The target was a dynein light chain from a flowering plant (Mesangiospermae), possibly just one domain of the protein. Its binding site combined a helical face, offering both charged and aromatic side chains, with a neighbouring, largely hydrophobic strand.

Target sequence: MPRLESKRLALALKKEFDTTYGPAWHCIVGTSFGSYVTHSLGGFLYFSVDKVYVLLFRTAVEPLSYLR

Starting nanobody (VHH): QVQLVESGGGVVQTGDSLMLSCTVSGHTSSIVLVGWFRQTPRKQREFVAAILVRAGYPIYGNSVKGRFTVSRDNAKNMVYLRMNSLKPEDTAVYFCAVLRRFKGNLGSPENYDYWGQGTQVTVSS

Predicted structure:
Amino acid sequence: MPRLESKRLALALKKEFDTTYGPAWHCIVGTSFGSYVTHSLGGFLYFSVDKVYVLLFRTAVEPLSYLR
Amino acid sequence: QVQLVESGGGVVQTGDSLMLSCTVSGHTSSIVLVGWFRQTPRKQREFVAAILVRAGYPIYGNSVKGRFTVSRDNAKNMVYLRMNSLKPEDTAVYFCAVLRRFKGNLGSPENYDYWGQGTQVTVSS
């Protein structure tokens, strides 16, 4: 899958999951990548279409002021 | 409790175009993806294309990329496969299938929940 098509698929999936399940979802699409992520309970999917792999995961989003 | 009916198959010549339709009925609100597969005698079902139902984003198998277009009309609960520049190698029974949860390889038929009965496409040389 060309790089541009992978970015568009990742955006489409991220938007669909944010709309369906609530934010904040993240999506990586590629033919080969390593990953290690922290995610919320029940907020992790890893699947493929042929040789293209999709990582979807959810995290909490906190305001920067909370980190002070 | 989802029913699928494919239509639009037939006999065409090399280079022709053909459009298949998949009518989806029953409990459609849980569907996340509709896929198209094809099968020739003695071979396993091959992934052709799929579409994310809500986003309308298409996904294509390598053998049909650039020649086939998948689309949907959610108001009519229909998914379409437009096949251009047909070759004898495209001769197969074409099936549509629905997926309710993303898991495993979406190119693998065993992950799909409901299937149509198929429509024959024959491309003469």

Every structure and binding outcome here came from prediction, and nothing was measured. Numbering runs sequentially along each chain, not by an antibody scheme. All mutations were in the nanobody, and each mutant was built from and compared with the best design so far, called the reference.

At the start, the nanobody's CDR2 lay along the target helix from Glu5 to Thr20. Its CDR3 covered target Phe17, Phe47 and Val49 and formed backbone hydrogen bonds with target Ser48.

The first mutant was p.Arg54Tyr + p.Phe102Val + p.Gly104Pro. Arg54 in CDR2 had touched target Glu16 and Thr20, while in CDR3 Phe102 lay against target Phe17 and Phe47 and Gly104 bonded to target Ser48. It was predicted to impair binding severely, and no reliable complex emerged. Valine offers less surface than phenylalanine and proline has no backbone NH to donate, so either could have contributed.

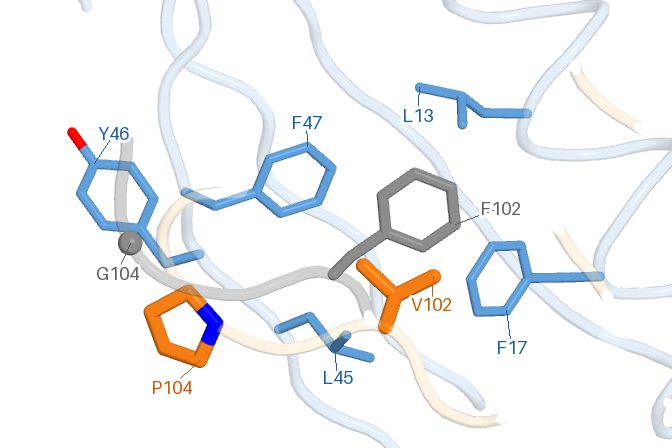
Close-up of p.Phe102Val + p.Gly104Pro near target Phe17 and Phe47, with old side chains gray, new ones orange and target residues blue. Throughout, dashed lines are the polar contacts of just the one model drawn; the description keeps to bonds found in a majority of the models.

In p.Val53Thr + p.Tyr57Glu + p.Gly107Leu, Val53 had no steady partner, Tyr57 had contacted target Glu5, Arg8, Leu9 and Ala12, and Gly107 had grazed target Asp50. This mutant was expected to be a stronger binder and became the reference. Glu57 formed a salt bridge with target Arg8, Leu107 covered target Phe47 and Val49, and Thr53 brushed target Glu16. The nanobody shifted, giving up its backbone bonds to target Ser48 but bringing CDR1's Val32 onto target Phe17, Thr20 and Tyr21. Charge pairing and extra hydrophobic burial were both plausible benefits.

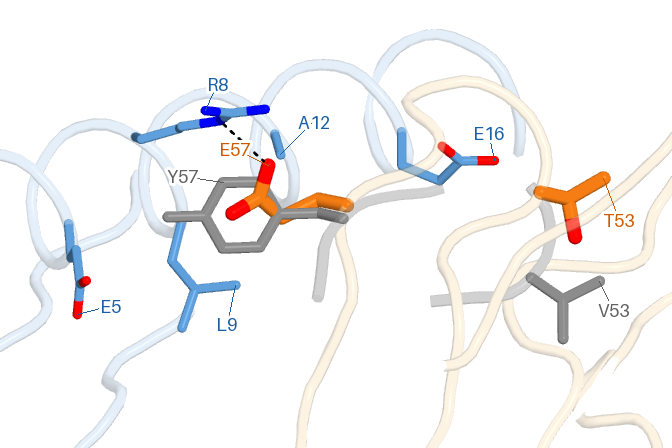
The p.Tyr57Glu + p.Val53Thr mutations beside target Arg8, Leu9, Ala12 and Glu16.

Next came p.Leu52Met + p.Arg54Asp + p.Asn105Ser. Leu52 had rested on target Ala12, Leu13 and Glu16, Arg54 on target Glu16 and Thr19, and Asn105 on target Phe47. By the score, the result was far inferior. Met52 moved to target Phe17, Ser105 to target Tyr46, and Val32 lost its contacts. Asp54 left target Glu16, perhaps repelled by the like charge.

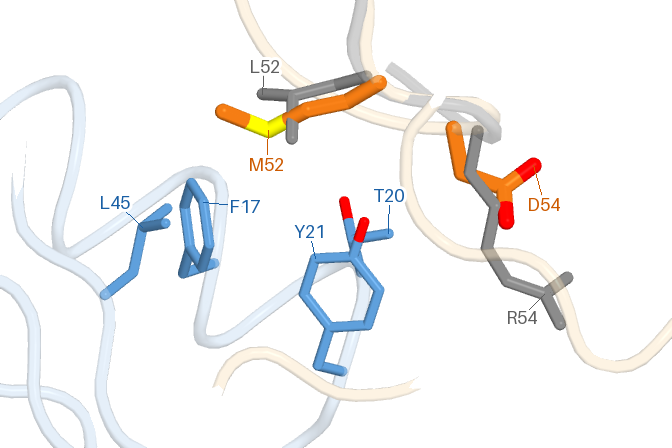
View of p.Leu52Met + p.Arg54Asp near target Phe17, Thr20 and Tyr21, with the old binder laid onto the new pose.

The mutant p.Ile31Thr + p.Val32Ile + p.Gly104Arg altered Val32, on the target's Phe17/Tyr21 patch, and two residues with only glancing contacts, Ile31 at target Glu16 and Gly104 at target Leu45 and Phe47. It was predicted to be neutral, so the reference stayed. Ile32 kept both aromatic partners and the other two positions remained peripheral, which probably explained the tolerance.

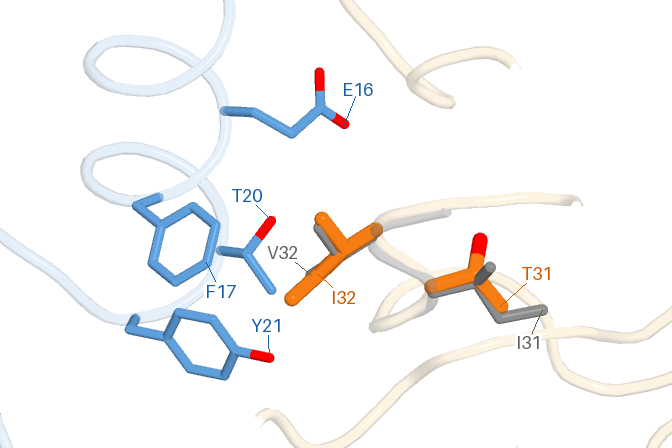
The p.Val32Ile + p.Ile31Thr mutations beside target Glu16, Phe17, Thr20 and Tyr21.

With p.Glu57Tyr + p.Leu107Gly + p.Asn111Gln, the partner of target Arg8 and the leucine over target Phe47 and Val49 reverted, while Asn111 had no steady contact. A weaker binder was expected. Tyr57 regained its original contacts, but Gly107 and Gln111 held nothing and Val32 left its patch. The earlier gain therefore seemed to need Glu57, Leu107 or both.

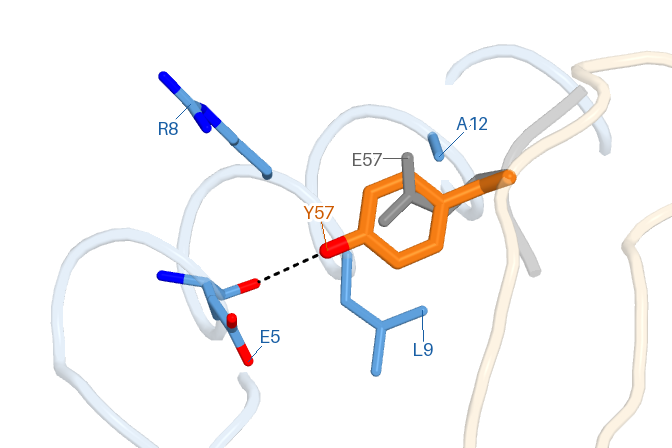
The p.Glu57Tyr mutation facing target Glu5, Arg8, Leu9 and Ala12.

Another mutant, p.Val32Ala + p.Thr53Val + p.Leu107Gly, shortened the hydrophobic residues on target Phe17/Tyr21 and Phe47/Val49 and replaced the threonine near target Glu16. The combination was predicted to be deleterious. Ala32 and Gly107 only skimmed the target, Val53 had no steady partner, and Arg54 lost its bond to target Glu16. Keeping Glu57 apparently could not offset the lost packing.

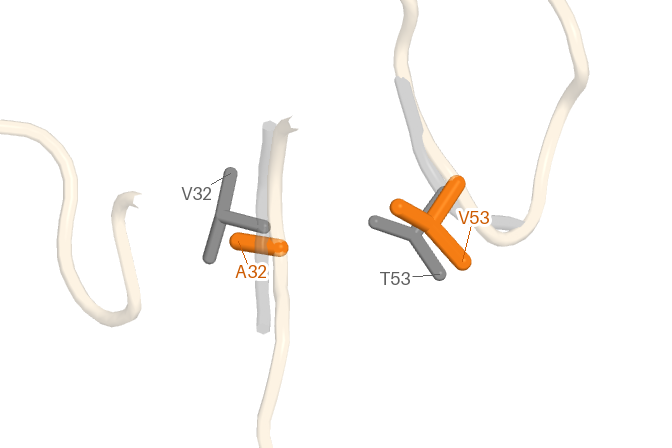
View of p.Val32Ala + p.Thr53Val, with the old binder laid onto the new pose and no target residue close enough to draw.

Before p.Arg54Thr + p.Phe102Trp + p.Leu107Pro, Arg54 had bonded to target Glu16, Phe102 had nestled among target Phe17, Tyr21, Trp25, Gly42 and Leu45, and Leu107 had covered target Phe47 and Val49. The mutant was expected to be a much weaker binder. Thr54 still bonded to target Glu16 and Trp102 found many hydrophobic partners, but Pro107 lost target Phe47 and Val32 lost both aromatics. The larger ring may have displaced its neighbours, although the contacts hardly explained so large a drop.

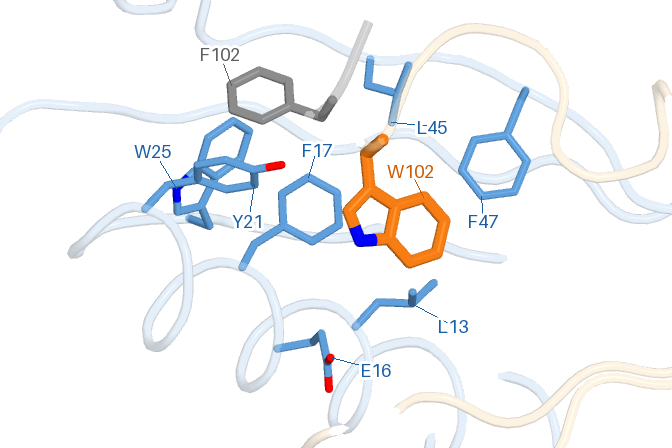
The p.Phe102Trp mutation among target Leu13, Phe17, Tyr21, Leu45 and Phe47.

Within CDR3, p.Arg100Tyr + p.Phe102Leu + p.Gly104Leu changed Arg100, whose backbone had bonded to target Tyr21, along with Phe102 in its aromatic niche and Gly104 near target Leu45. Binding was predicted to be badly impaired. The complex could not be modelled with confidence, leaving the loss of the ring as one untested explanation.

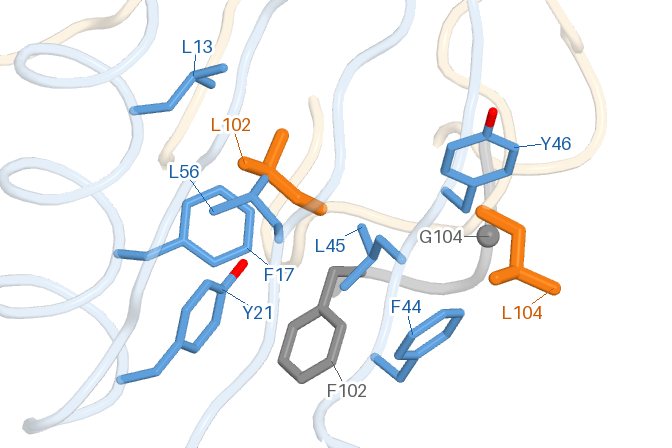
View of p.Phe102Leu + p.Gly104Leu near target Phe17, Tyr21 and Leu45, with the mutant laid onto the earlier pose.

In p.Leu52Met + p.Arg54Met + p.Leu99Gln, the first two residues had held the target helix around Glu16, and Leu99 had just reached target Tyr21. This mutant was inferior by the score. Met52 kept only target Leu13 and Gln99 had no steady partner. Met54 moved onto target Phe17 and Tyr21 as Val32 left them, seemingly a poor exchange.

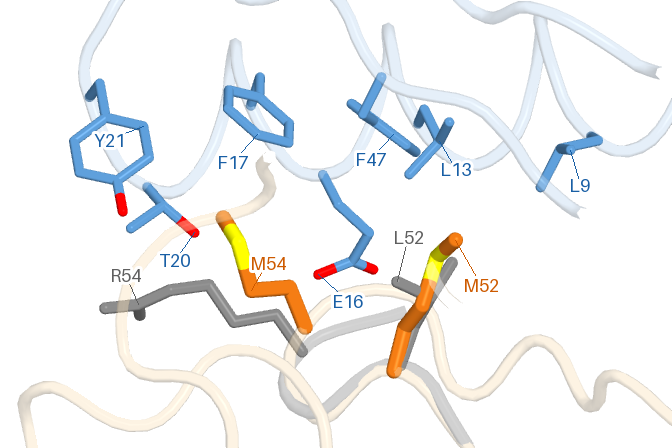
View of p.Arg54Met + p.Leu52Met near target Leu13, Glu16, Phe17 and Tyr21, with the old binder laid onto the new pose.

The mutations p.Thr53Lys + p.Arg54Lys + p.Gly104Val replaced two neighbours of target Glu16 and the glycine beside target Leu45 and Phe47. They were predicted to be strongly deleterious, with no dependable binding mode. Lysines near a glutamate did not suffice, and the branched valine may have strained CDR3 where arginine had been tolerated.

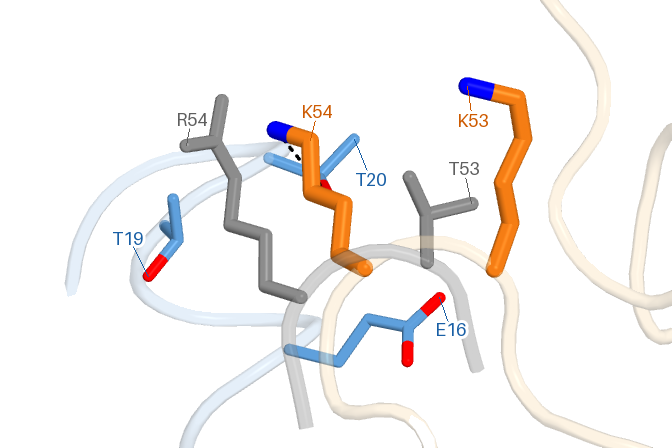
The p.Arg54Lys + p.Thr53Lys mutations near target Glu16, Thr19 and Thr20.

For p.Ser30Leu + p.Leu52Tyr + p.Glu57Ser, the old residues had respectively grazed target Thr20, rested around target Leu13 and paired with target Arg8. Weaker binding was expected. Leu30 found no steady partner, Tyr52 retained only target Leu13, Ser57 scarcely reached target Ala12, and Val32 slid off its patch. Serine was probably too short to cover this stretch of helix.

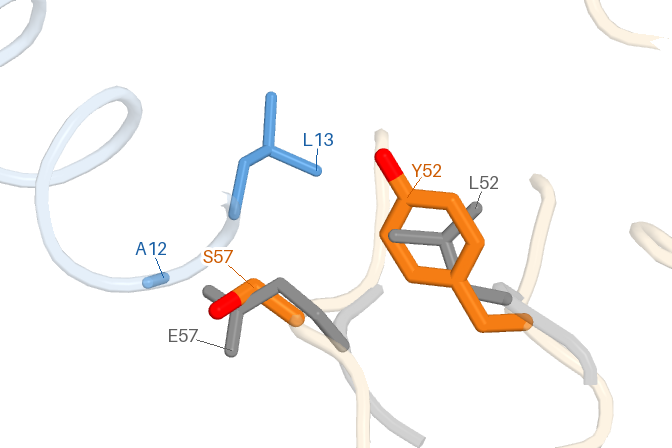
View of p.Leu52Tyr + p.Glu57Ser near target Ala12 and Leu13, with the old binder laid onto the new pose.

Then came p.Leu99Trp + p.Asn105Leu + p.Leu106Val. Leu99 had skirted target Tyr21, Asn105 had touched target Phe47, and Leu106 had sat among target Phe17, Leu45 and Phe47. The score rated the mutant far inferior, and its placement was uncertain. Valine may have lacked the reach of leucine, but the other changes could also have been responsible.

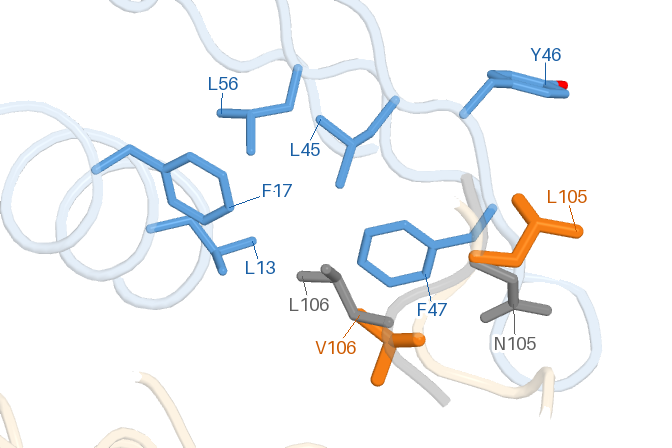
The p.Leu106Val + p.Asn105Leu mutations near target Phe17, Leu45 and Phe47.

All the positions in p.Val32Leu + p.Leu52Tyr + p.Arg54Asn had faced the target helix, Val32 at Phe17 and Tyr21, Leu52 around Leu13, and Arg54 at Glu16 and Thr19. A much weaker binder was expected. No trustworthy complex was obtained, so crowding by the larger residues at 32 and 52 remained a guess.

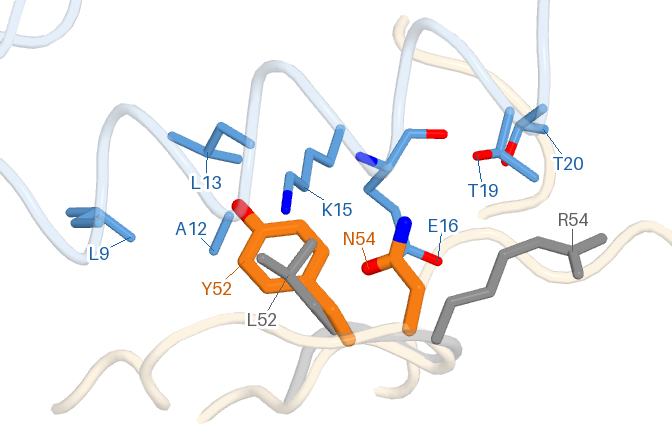
View of p.Leu52Tyr + p.Arg54Asn near target Leu13, Glu16 and Thr19, with the mutant laid onto the earlier pose.

The double mutant p.Leu106Phe + p.Leu107Tyr put rings in place of the leucines that together covered target Phe17, Leu45, Phe47 and Val49. It was predicted to impair binding. Phe106 kept only target Phe47, Tyr107 kept only target Val49, and Val32 lost its aromatic partners. Flat rings seemed to fit this surface less well than leucines.

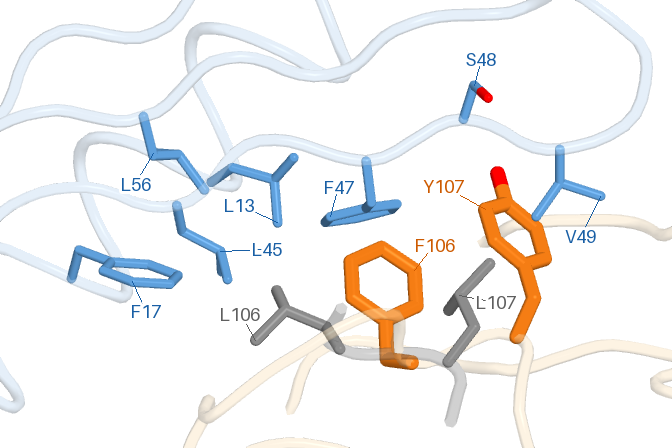
The p.Leu106Phe + p.Leu107Tyr mutations against target Phe17, Leu45, Phe47 and Val49.

In p.Arg54Tyr + p.Lys103Arg, Arg54 had lain against target Glu16 and Thr19, and Lys103 had brushed target Leu45. This pair was superior by the score and became the reference. Tyr54 kept the same partners, including the backbone bond to target Glu16, while Arg103 just touched target Phe47. A shift let Thr53's backbone also bond to target Glu16 and returned Phe102 to target Phe47, which may have supplied the gain. The first mutant had also carried Tyr54, pointing to its CDR3 changes as the likelier problem.

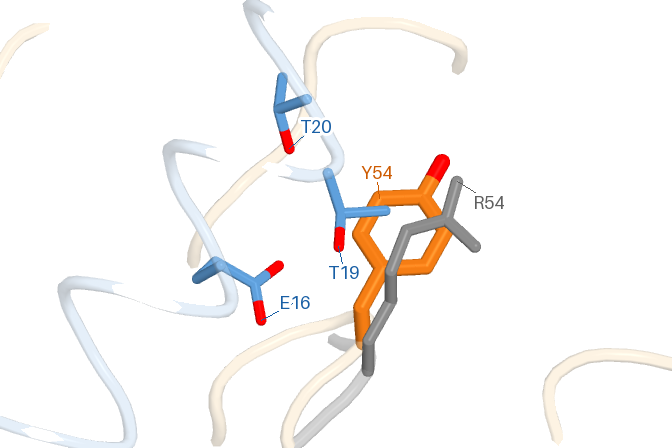
The p.Arg54Tyr mutation beside target Glu16, Thr19 and Thr20.

In this reference, Leu52 rested around target Leu13, Leu106 covered target Phe47 and Val49 while bonding to Ser48, and Leu107 met target Val49 and Asp50. Changing them through p.Leu52Ile + p.Leu106Ile + p.Leu107Gly was predicted to be highly deleterious. No convincing complex formed, perhaps because isoleucine branches closer to the backbone and glycine offers no side chain to bury.

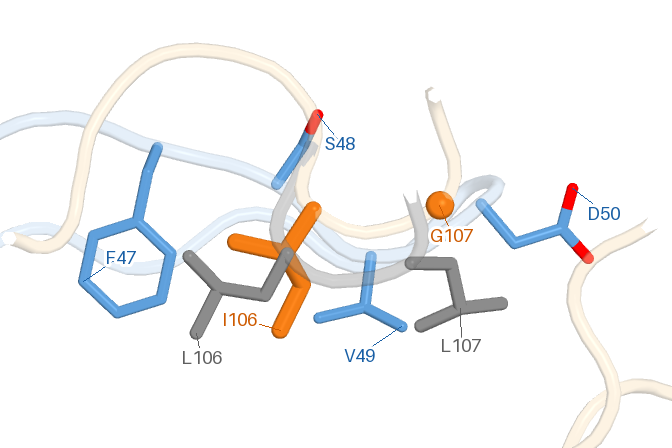
The p.Leu106Ile + p.Leu107Gly mutations along target Phe47, Ser48, Val49 and Asp50.

With p.Tyr54Gly + p.Phe102Leu, one ring was removed from beside target Glu16 and Thr19 and another from target Phe17 and Phe47. The mutant was expected to be a weaker binder. Gly54 preserved the backbone bond and Leu102 kept both partners, but Val32 lost the helix with no CDR1 residue taking over. That gap, or leucine's smaller surface, may have been the cost.

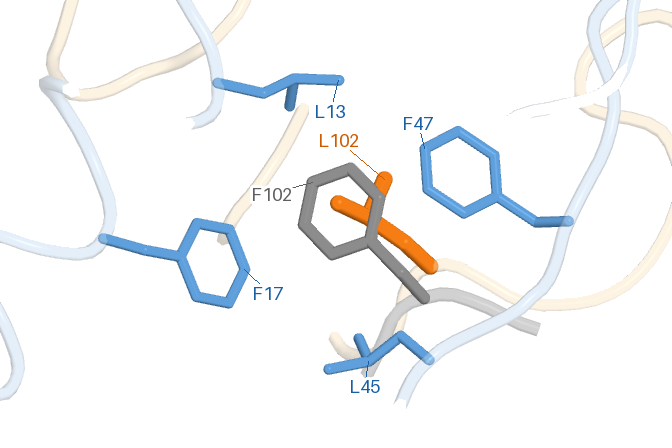
The p.Phe102Leu mutation among target Leu13, Phe17, Leu45 and Phe47.

The mutant p.Ala55Lys + p.Phe102Leu + p.Arg103Asp changed Ala55, which had touched target Ala12 and bonded to target Glu16, plus Phe102 on the target's phenylalanines and Arg103 at the edge of target Phe47. It was far inferior by the score and could not be placed reliably. Lysine may have been too large for alanine's position, compounding the missing ring.

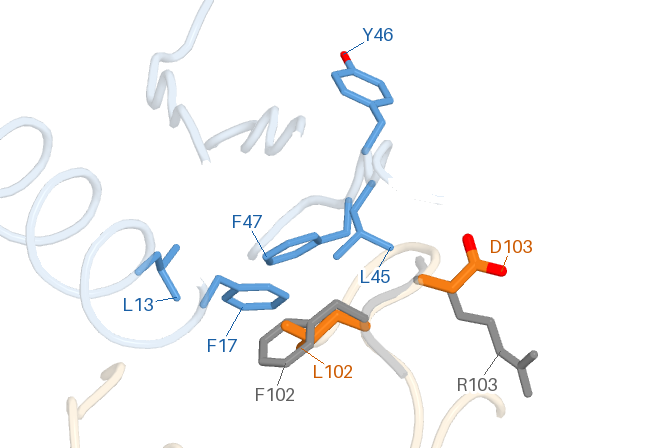
The p.Phe102Leu + p.Arg103Asp mutations near target Phe17, Tyr46 and Phe47.

In p.Ile31Val + p.Tyr54Gly + p.Glu57Tyr, Ile31 had only grazed target Glu16, Tyr54 had lain on target Glu16 and Thr19, and Glu57 had paired with target Arg8. The combination was predicted to improve binding and became the reference. Val31 took over from Val32, contacting target Glu16, Phe17, Thr20 and Tyr21 and bonding to Tyr21 through its backbone. Gly54 kept its bond to target Glu16, and Tyr57 covered target Arg8, Leu9 and Ala12. Gly54 and Tyr57 had each appeared in an inferior mutant that left CDR1 off this patch, so Val31's new position was a plausible, though unisolated, explanation.

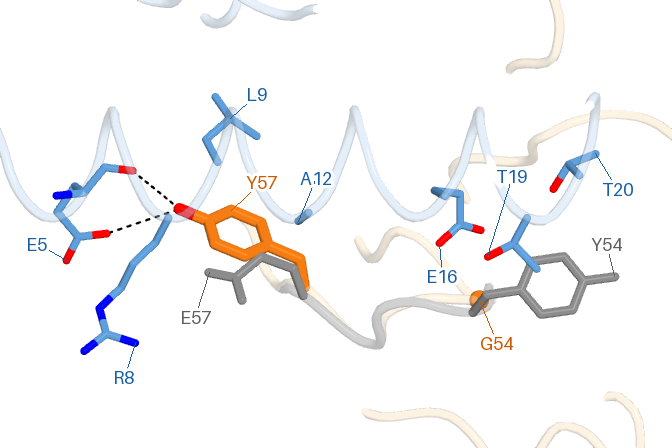
The p.Glu57Tyr + p.Tyr54Gly mutations along target Arg8, Leu9, Ala12, Glu16 and Thr19.

That mutant was the best overall, with a confidently modelled interface and a large predicted improvement over the start. Its net changes were p.Ile31Val + p.Val53Thr + p.Arg54Gly + p.Lys103Arg + p.Gly107Leu.

Final sequence: QVQLVESGGGVVQTGDSLMLSCTVSGHTSSVVLVGWFRQTPRKQREFVAAILTGAGYPIYGNSVKGRFTVSRDNAKNMVYLRMNSLKPEDTAVYFCAVLRRFRGNLLSPENYDYWGQGTQVTVSS

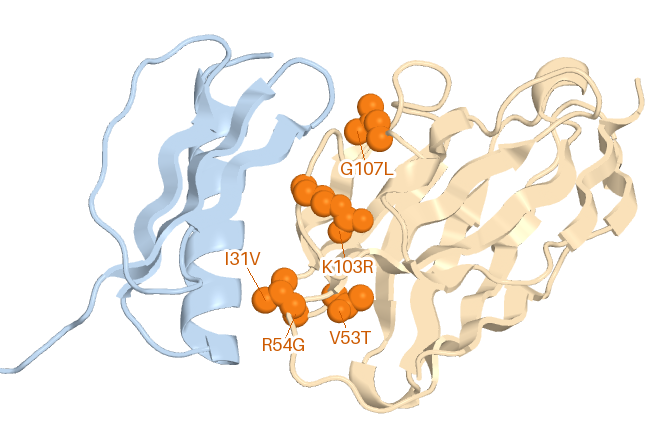
The whole final complex, with the target pale blue, the binder pale orange and side chains that differ from the start as orange spheres.

For this target, the predictions favored hydrophobic coverage of both helix and strand. On the nanobody, that meant Phe102 against target Phe17 and Phe47, Leu106 and Leu107 over target Phe47 and Val49, and Leu52 on target Leu13. They also favored a compact aliphatic residue at CDR1 position 31 or 32 on the target's Thr20/Tyr21 patch.

The favored polar contacts relied mostly on the nanobody's backbone, with positions 54 and 55 bonding to target Glu16, and Gly104 and Leu106 to target Ser48. Position 54 could be tyrosine or glycine in the right context. Position 57 suited tyrosine or glutamate alongside target Arg8, and the salt bridge was dispensable.

The predictions argued against rings at 106 and 107, against proline, valine or leucine at 104, and against pulling CDR1 off the helix. Every mutant that replaced Leu52, Phe102, Leu106 or Leu107 was inferior by the score, even with similar side chains, although each carried other mutations too.